The target is the xRRM domain of the mouse Lupus La protein homolog.

Target sequence: EGKMGCLLKFSGDLDDQTCREDLHFLFSNHGEIKWVDFARGAKEGIILFKEKAKEALEKARNANNGNLLLRNKKVTWKVLEGHAEKEALKKITDDQQESLNKWKSKGGHAGGRFKGSHVFT

Starting minibinder sequence: SLNKPITEEDKKEMISLLEKLIKVVKSKDSKQIIRIKFHNYSRKFISIFKKYNPKLQEAFHDRADYVMFNKIDNEDPLKGLLEELEDLLKSLQ

Structure prediction before any mutation:
Amino acid sequence: EGKMGCLLKFSGDLDDQTCREDLHFLFSNHGEIKWVDFARGAKEGIILFKEKAKEALEKARNANNGNLLLRNKKVTWKVLEGHAEKEALKKITDDQQESLNKWKSKGGHAGGRFKGSHVFT
Amino acid sequence: SLNKPITEEDKKEMISLLEKLIKVVKSKDSKQIIRIKFHNYSRKFISIFKKYNPKLQEAFHDRADYVMFNKIDNEDPLKGLLEELEDLLKSLQ
């Protein structure tokens, strides 16, 4: 379903404040990111690149003298292949649809969306 | 819901930052430029917001991160973020 070799898994004792923005900036000149399957507080996630993840990872490492840190934490980086890749692509596709629905639901007044008159009074 | 009353200085600063964030979301800049500008204003806004309502600040941060970095090309999520920013601004005025 997706382009092969475009998924990069990352894992480690990540800083609790790590977010999708951190991954986008880390790879900003090294490969275009189409999706980051990661929630703040998690210790692992998956990046979907537009092109080959191996190339983006190599460029990022070269730009950082081989020591590619995420919010100053060491990270295990793994380009997904085979069954793991197929499973991750399915999850991302499902999450893209489910996350959009959840976000719209959360965007209502009941979930994580504030009521305007009460936020700062 | 607030931890403490909002100072006038913080209120003015949050209004200013929200106006800038709304302008950035509406801009015709490239995705990269929008993300950089949004980051700069949003981290300042979040640091102040956290002082007064950390629970809603975390929810806002999570939604903004998702929209800016996974859904920036999608009209509906971006419109939703814009409406949230406008509601926040209205609540301060």

Both the structures and the effects of the substitutions are inferred from computed predictions, not measured.

## Candidate 1: helices 3 and 4

E58->L + R63->Q + F69->W + P77->A outperforms the starting design in silico by a wide margin and becomes the parent sequence. On binder helix 3, L58 rests against target R40, which the glutamate only grazed. Q63 hydrogen-bonds to the target backbone at F114 instead of G112, and W69 lies across target E21, H24 and F25. On helix 4, A77 keeps target W103 but gives up L100. The whole pose also shifts, and no single substitution can take the credit.

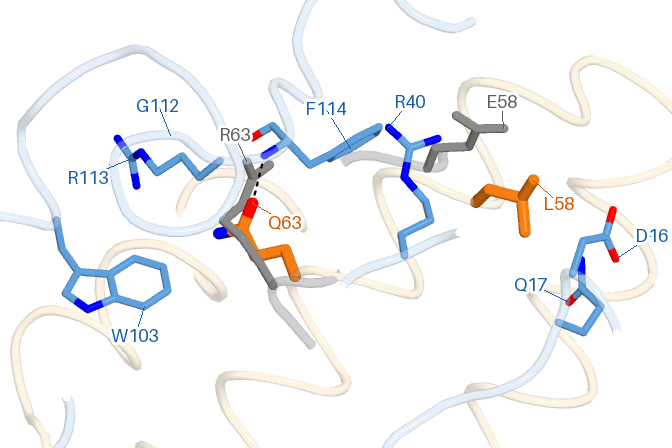
R63->Q and E58->L, with old side chains gray, new ones orange, and target residues including R40, W103 and F114 blue. Here and below, any dashes link polar atoms that lie close in one sampled model; some don't hold up in repeat predictions, and the text doesn't count them.

## Candidate 2: positions 2, 59 and 76

With L2->S + A59->N + D76->S, predicted binding is much weaker, and the parent sequence stays. In the parent, binder L2 in the opening loop meets target F120, A59 on helix 3 meets target F114, and D76 on helix 4 skims target L100, W103 and K104. The candidate cannot be placed reliably, so its contacts are unknown. Polar side chains may be poor partners for the two phenylalanines, but their effect is not isolated.

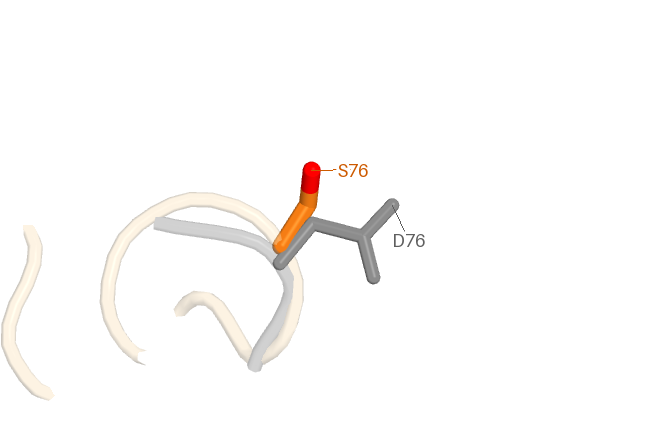
D76->S, with the old binder laid onto the new pose and no target residue near enough to draw.

## Candidate 3: positions 69, 71 and 77

W69->F + K71->A + A77->P is predicted to be very harmful and is dropped. It restores two starting residues and truncates the binder's loop residue K71, which lay against target W35 and hydrogen-bonded to the backbone of target D95. No dependable pose emerges. The starting design forms an interface with F69 and P77, so the cause may be the lost lysine, a poor fit of those residues to the shifted pose, or both.

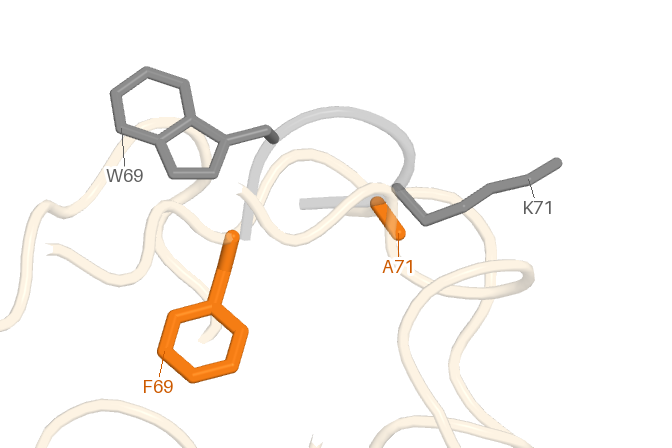
W69->F and K71->A, with the old binder overlaid on the new pose and no target residue in drawing range.

## Candidate 4: position 76

D76->S alone underperforms severely in silico and is not kept. The aspartate on helix 4 only brushes target L100, W103 and K104, and the serine is similarly loose against target W103 and G108, so local contacts do not explain the loss. Elsewhere, binder Q63 loses its hold on target W103 and the F114 backbone, suggesting an indirect effect. This substitution could account for much of candidate 2's decline.

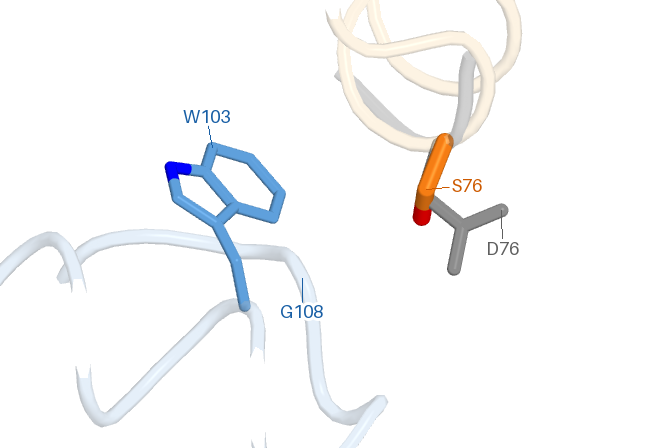
D76->S beside target W103 and G108, with the old binder laid onto the new pose.

## Candidate 5: position 71

K71->I is predicted to be helpful and enters the parent sequence. This loop position gives up its hydrogen bond to the backbone of target D95, but now touches target W103 as well as W35. A branched hydrocarbon probably suits the two tryptophan rings better than a flexible chain with a charged tip.

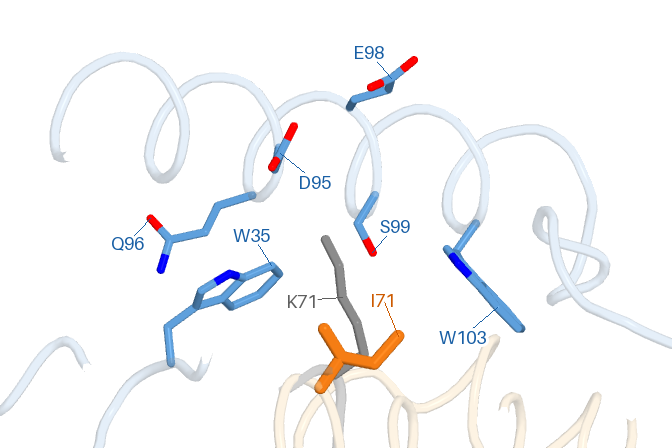
K71->I among target W35, D95, S99 and W103.

## Candidate 6: position 69

After W69->D, predicted binding is far weaker, so the tryptophan stays. From helix 3 it covers target R20, E21, H24 and F25, with hydrogen bonds to E21 and, through its own backbone, H24. The aspartate variant has no trustworthy pose. It likely suffers from losing a broad aromatic surface and bringing negative charge near target E21.

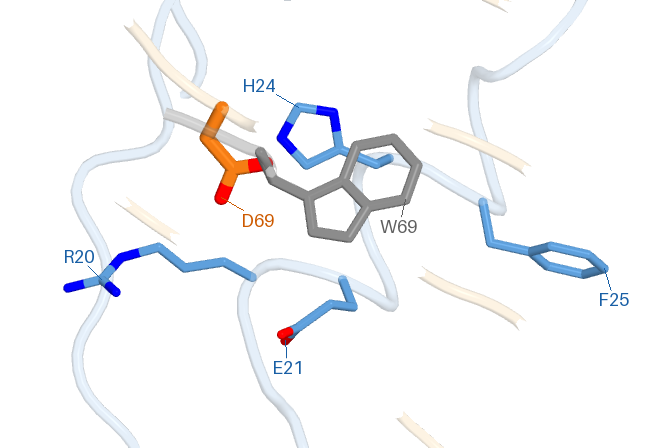
W69->D with target R20, E21, H24 and F25.

## Candidate 7: position 70

N70->Y is predicted to do substantial harm and is discarded. At the end of binder helix 3, N70 sits against target W35 and hydrogen-bonds to the backbone of target strand residue V36. With tyrosine, the binder's placement is uncertain. A compact amide can pair with a strand's backbone at close range, where a bulky ring presumably cannot fit.

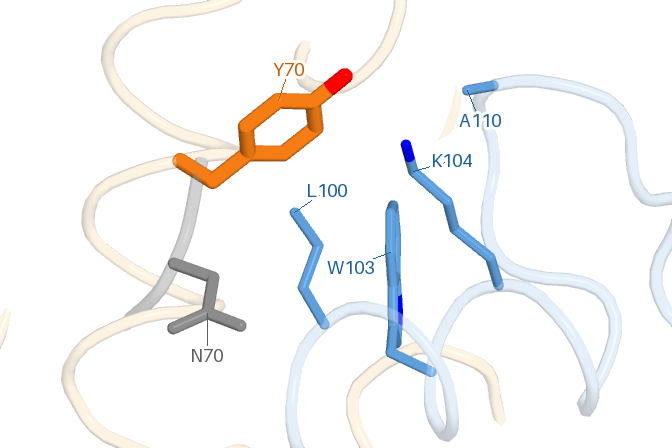
N70->Y with target L100, W103, K104 and A110, the old binder overlaid on the new pose.

## Candidate 8: positions 39, 57 and 71

H39->R + Q57->E + I71->L gives stronger predicted binding, and all three carry forward. On binder helix 2, R39 stays against target E21 and F25 and replaces the histidine's hydrogen bond to E21 with a salt bridge. On helix 3, E57 pairs with target R40, where glutamine had no lasting partner. Binder L71 keeps both target tryptophans and adds target S99. Charge pairing and closer packing are both plausible contributors.

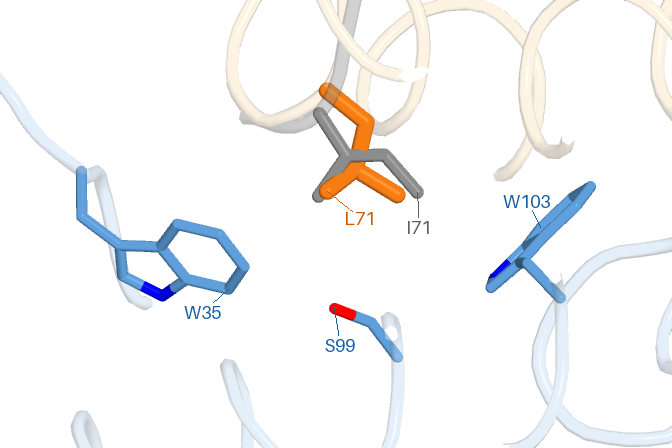
I71->L with target W35, S99 and W103.

## Candidate 9: position 79

K79->Q slightly outperforms the parent sequence in silico and is adopted. Neither residue at this helix 4 position makes lasting contact with the target, so the small gain has no direct explanation. Nearby, binder E83 picks up a hydrogen bond to target H109, while binder V67 loses touch with target W103.

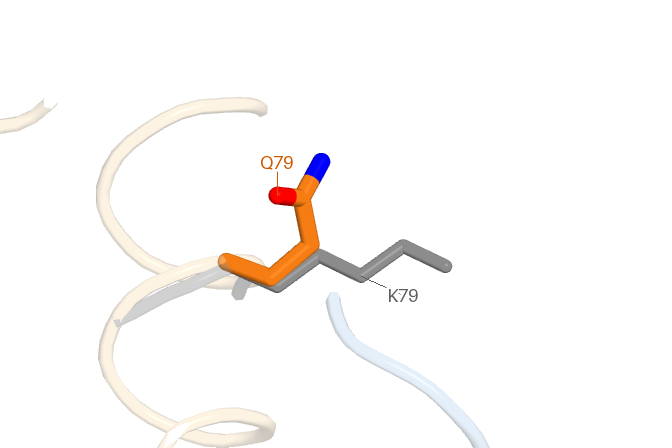
K79->Q, with no target residue close enough to show.

## Candidate 10: positions 50, 61 and 76

K50->T + H61->R + D76->S is predicted to be harmless but brings no gain, and the parent sequence stands. On binder helix 2, T50 loses the lysine's hydrogen bond to target Q17 and removes a positive charge near target R40. On helix 3, R61 reintroduces both, in place of the histidine's contacts with target C19 and R40, so the effects may cancel. Binder S76 rests on target W103, as D76 now does. The serine's heavy cost in candidate 4 therefore seems to depend on the surrounding sequence.

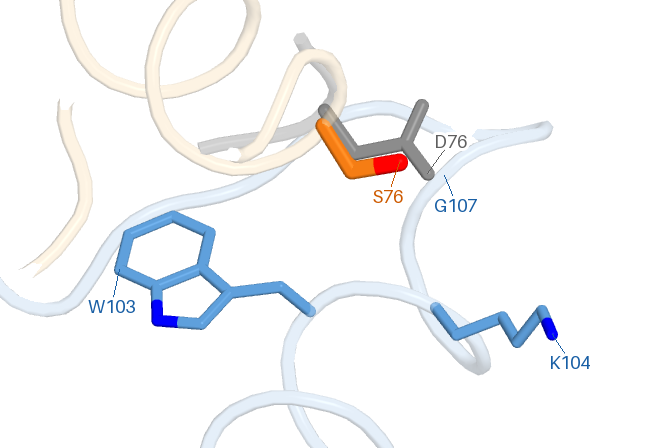
D76->S near target W103, K104 and G107.

## Candidate 11: position 58

L58->E, a return to the starting residue, weakens predicted binding and is not retained. The leucine on helix 3 lies against target R40, whereas glutamate hardly reaches it despite the opposite charge. This position appears better placed to pack along the arginine than to form a salt bridge with it.

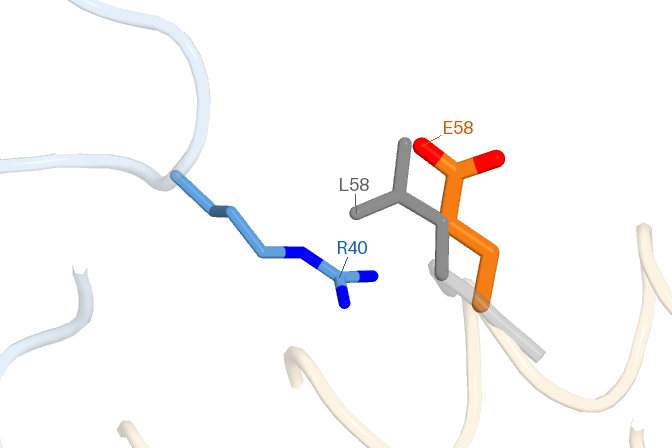
L58->E next to target R40.

## Candidate 12: position 83

E83->Q leaves predicted binding essentially unchanged, and the parent sequence keeps E83. The glutamate on helix 4 touches and hydrogen-bonds to target H109, while the glutamine finds no regular partner. Binder E84 also loses its hydrogen bond to that histidine, which suggests these contacts contribute little.

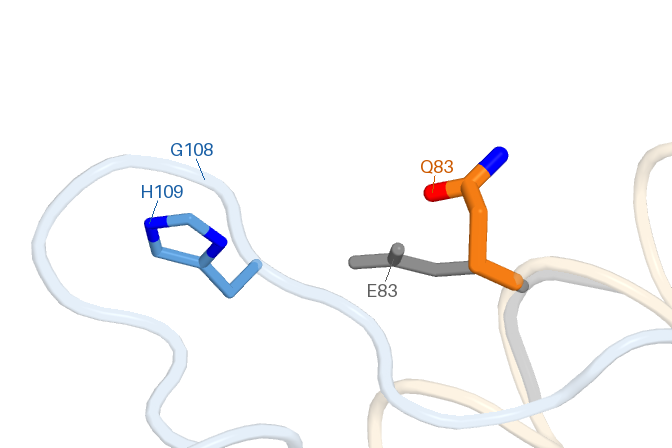
E83->Q with target G108 and H109.

## Candidate 13: position 77

A77->Y greatly underperforms in silico and is set aside. The alanine on helix 4 sits against target W103. Tyrosine instead meets target S99, A110 and G111 and hydrogen-bonds to the backbone of target K102, while binder Q63 loses its bonds to the backbone of target R113 and F114. The large ring seems to win its new contacts by disturbing more useful ones.

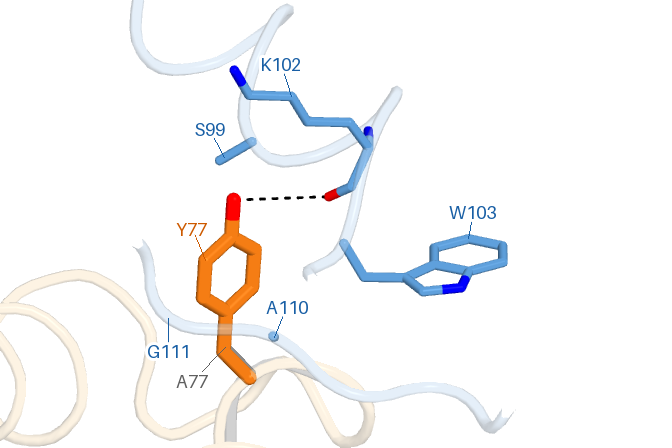
A77->Y amid target S99, K102, W103, A110 and G111.

## Candidate 14: helices 2, 3 and 4

K50->S + L58->Y + Y66->E + A77->L is predicted to be harmful, leaving the parent sequence in place. Binder S50 loses target Q17, while Y58 keeps target R40 and adds hydrogen bonds to the target backbone. Binder E66 trades target W35 and S99 for a salt bridge with target R113, and L77 leaves target W103 for W35, Q96 and L100. The pose shifts, and binder R39 no longer packs against target E21 and F25. Bulk at position 77 may again be a problem, but the blame cannot be apportioned.

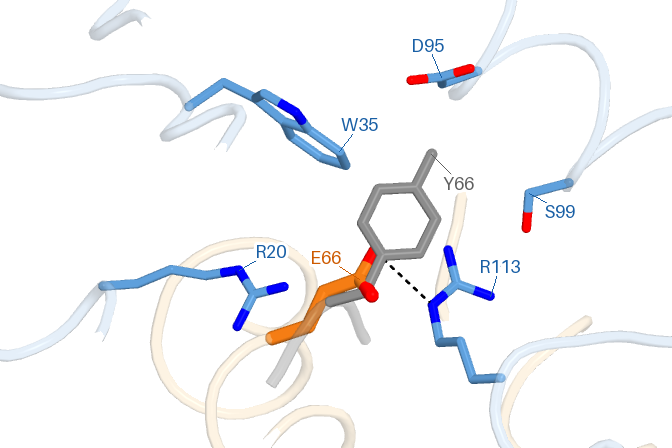
Y66->E with target R20, W35, D95, S99 and R113.

## What the predictions favor

Candidate 9 is the best design overall, with a confidently modelled interface and far stronger predicted binding than the start. It carries H39->R + Q57->E + E58->L + R63->Q + F69->W + K71->L + P77->A + K79->Q.

Final sequence: SLNKPITEEDKKEMISLLEKLIKVVKSKDSKQIIRIKFRNYSRKFISIFKKYNPKLELAFHDQADYVMWNLIDNEDALQGLLEELEDLLKSLQ

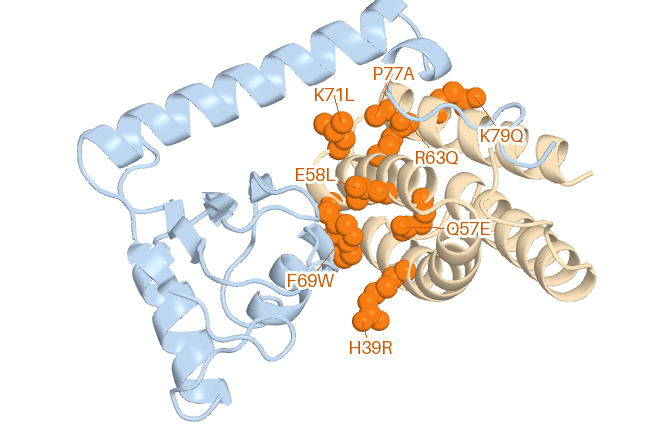
The final complex, target pale blue and binder pale orange, with side chains that differ from the start as orange spheres.

The predictions favor an interface built on binder helix 3 and the loop after it. Single substitutions support a large aromatic at 69 over target E21, H24 and F25, a compact amide at 70 for the backbone of target V36, an aliphatic residue at 71 beside target W35, and leucine at 58 along target R40. Position 77 does best as a small residue against target W103.

Binder R39 and E57, which pair with target E21 and R40, and binder Q63, which bonds to the target's loop backbone, are supported only as parts of groups. Binder D62 and D65 form salt bridges with target R20, and hydrophobic binder residues including F49, L88 and L92 cradle target F114, V119 and F120, though none of these is tested alone.

The predictions argue against aspartate at binder position 69, glutamate at 58, and bulky rings at 70 or 77. Serine at 76 is risky, being tolerated in one setting and very costly in another.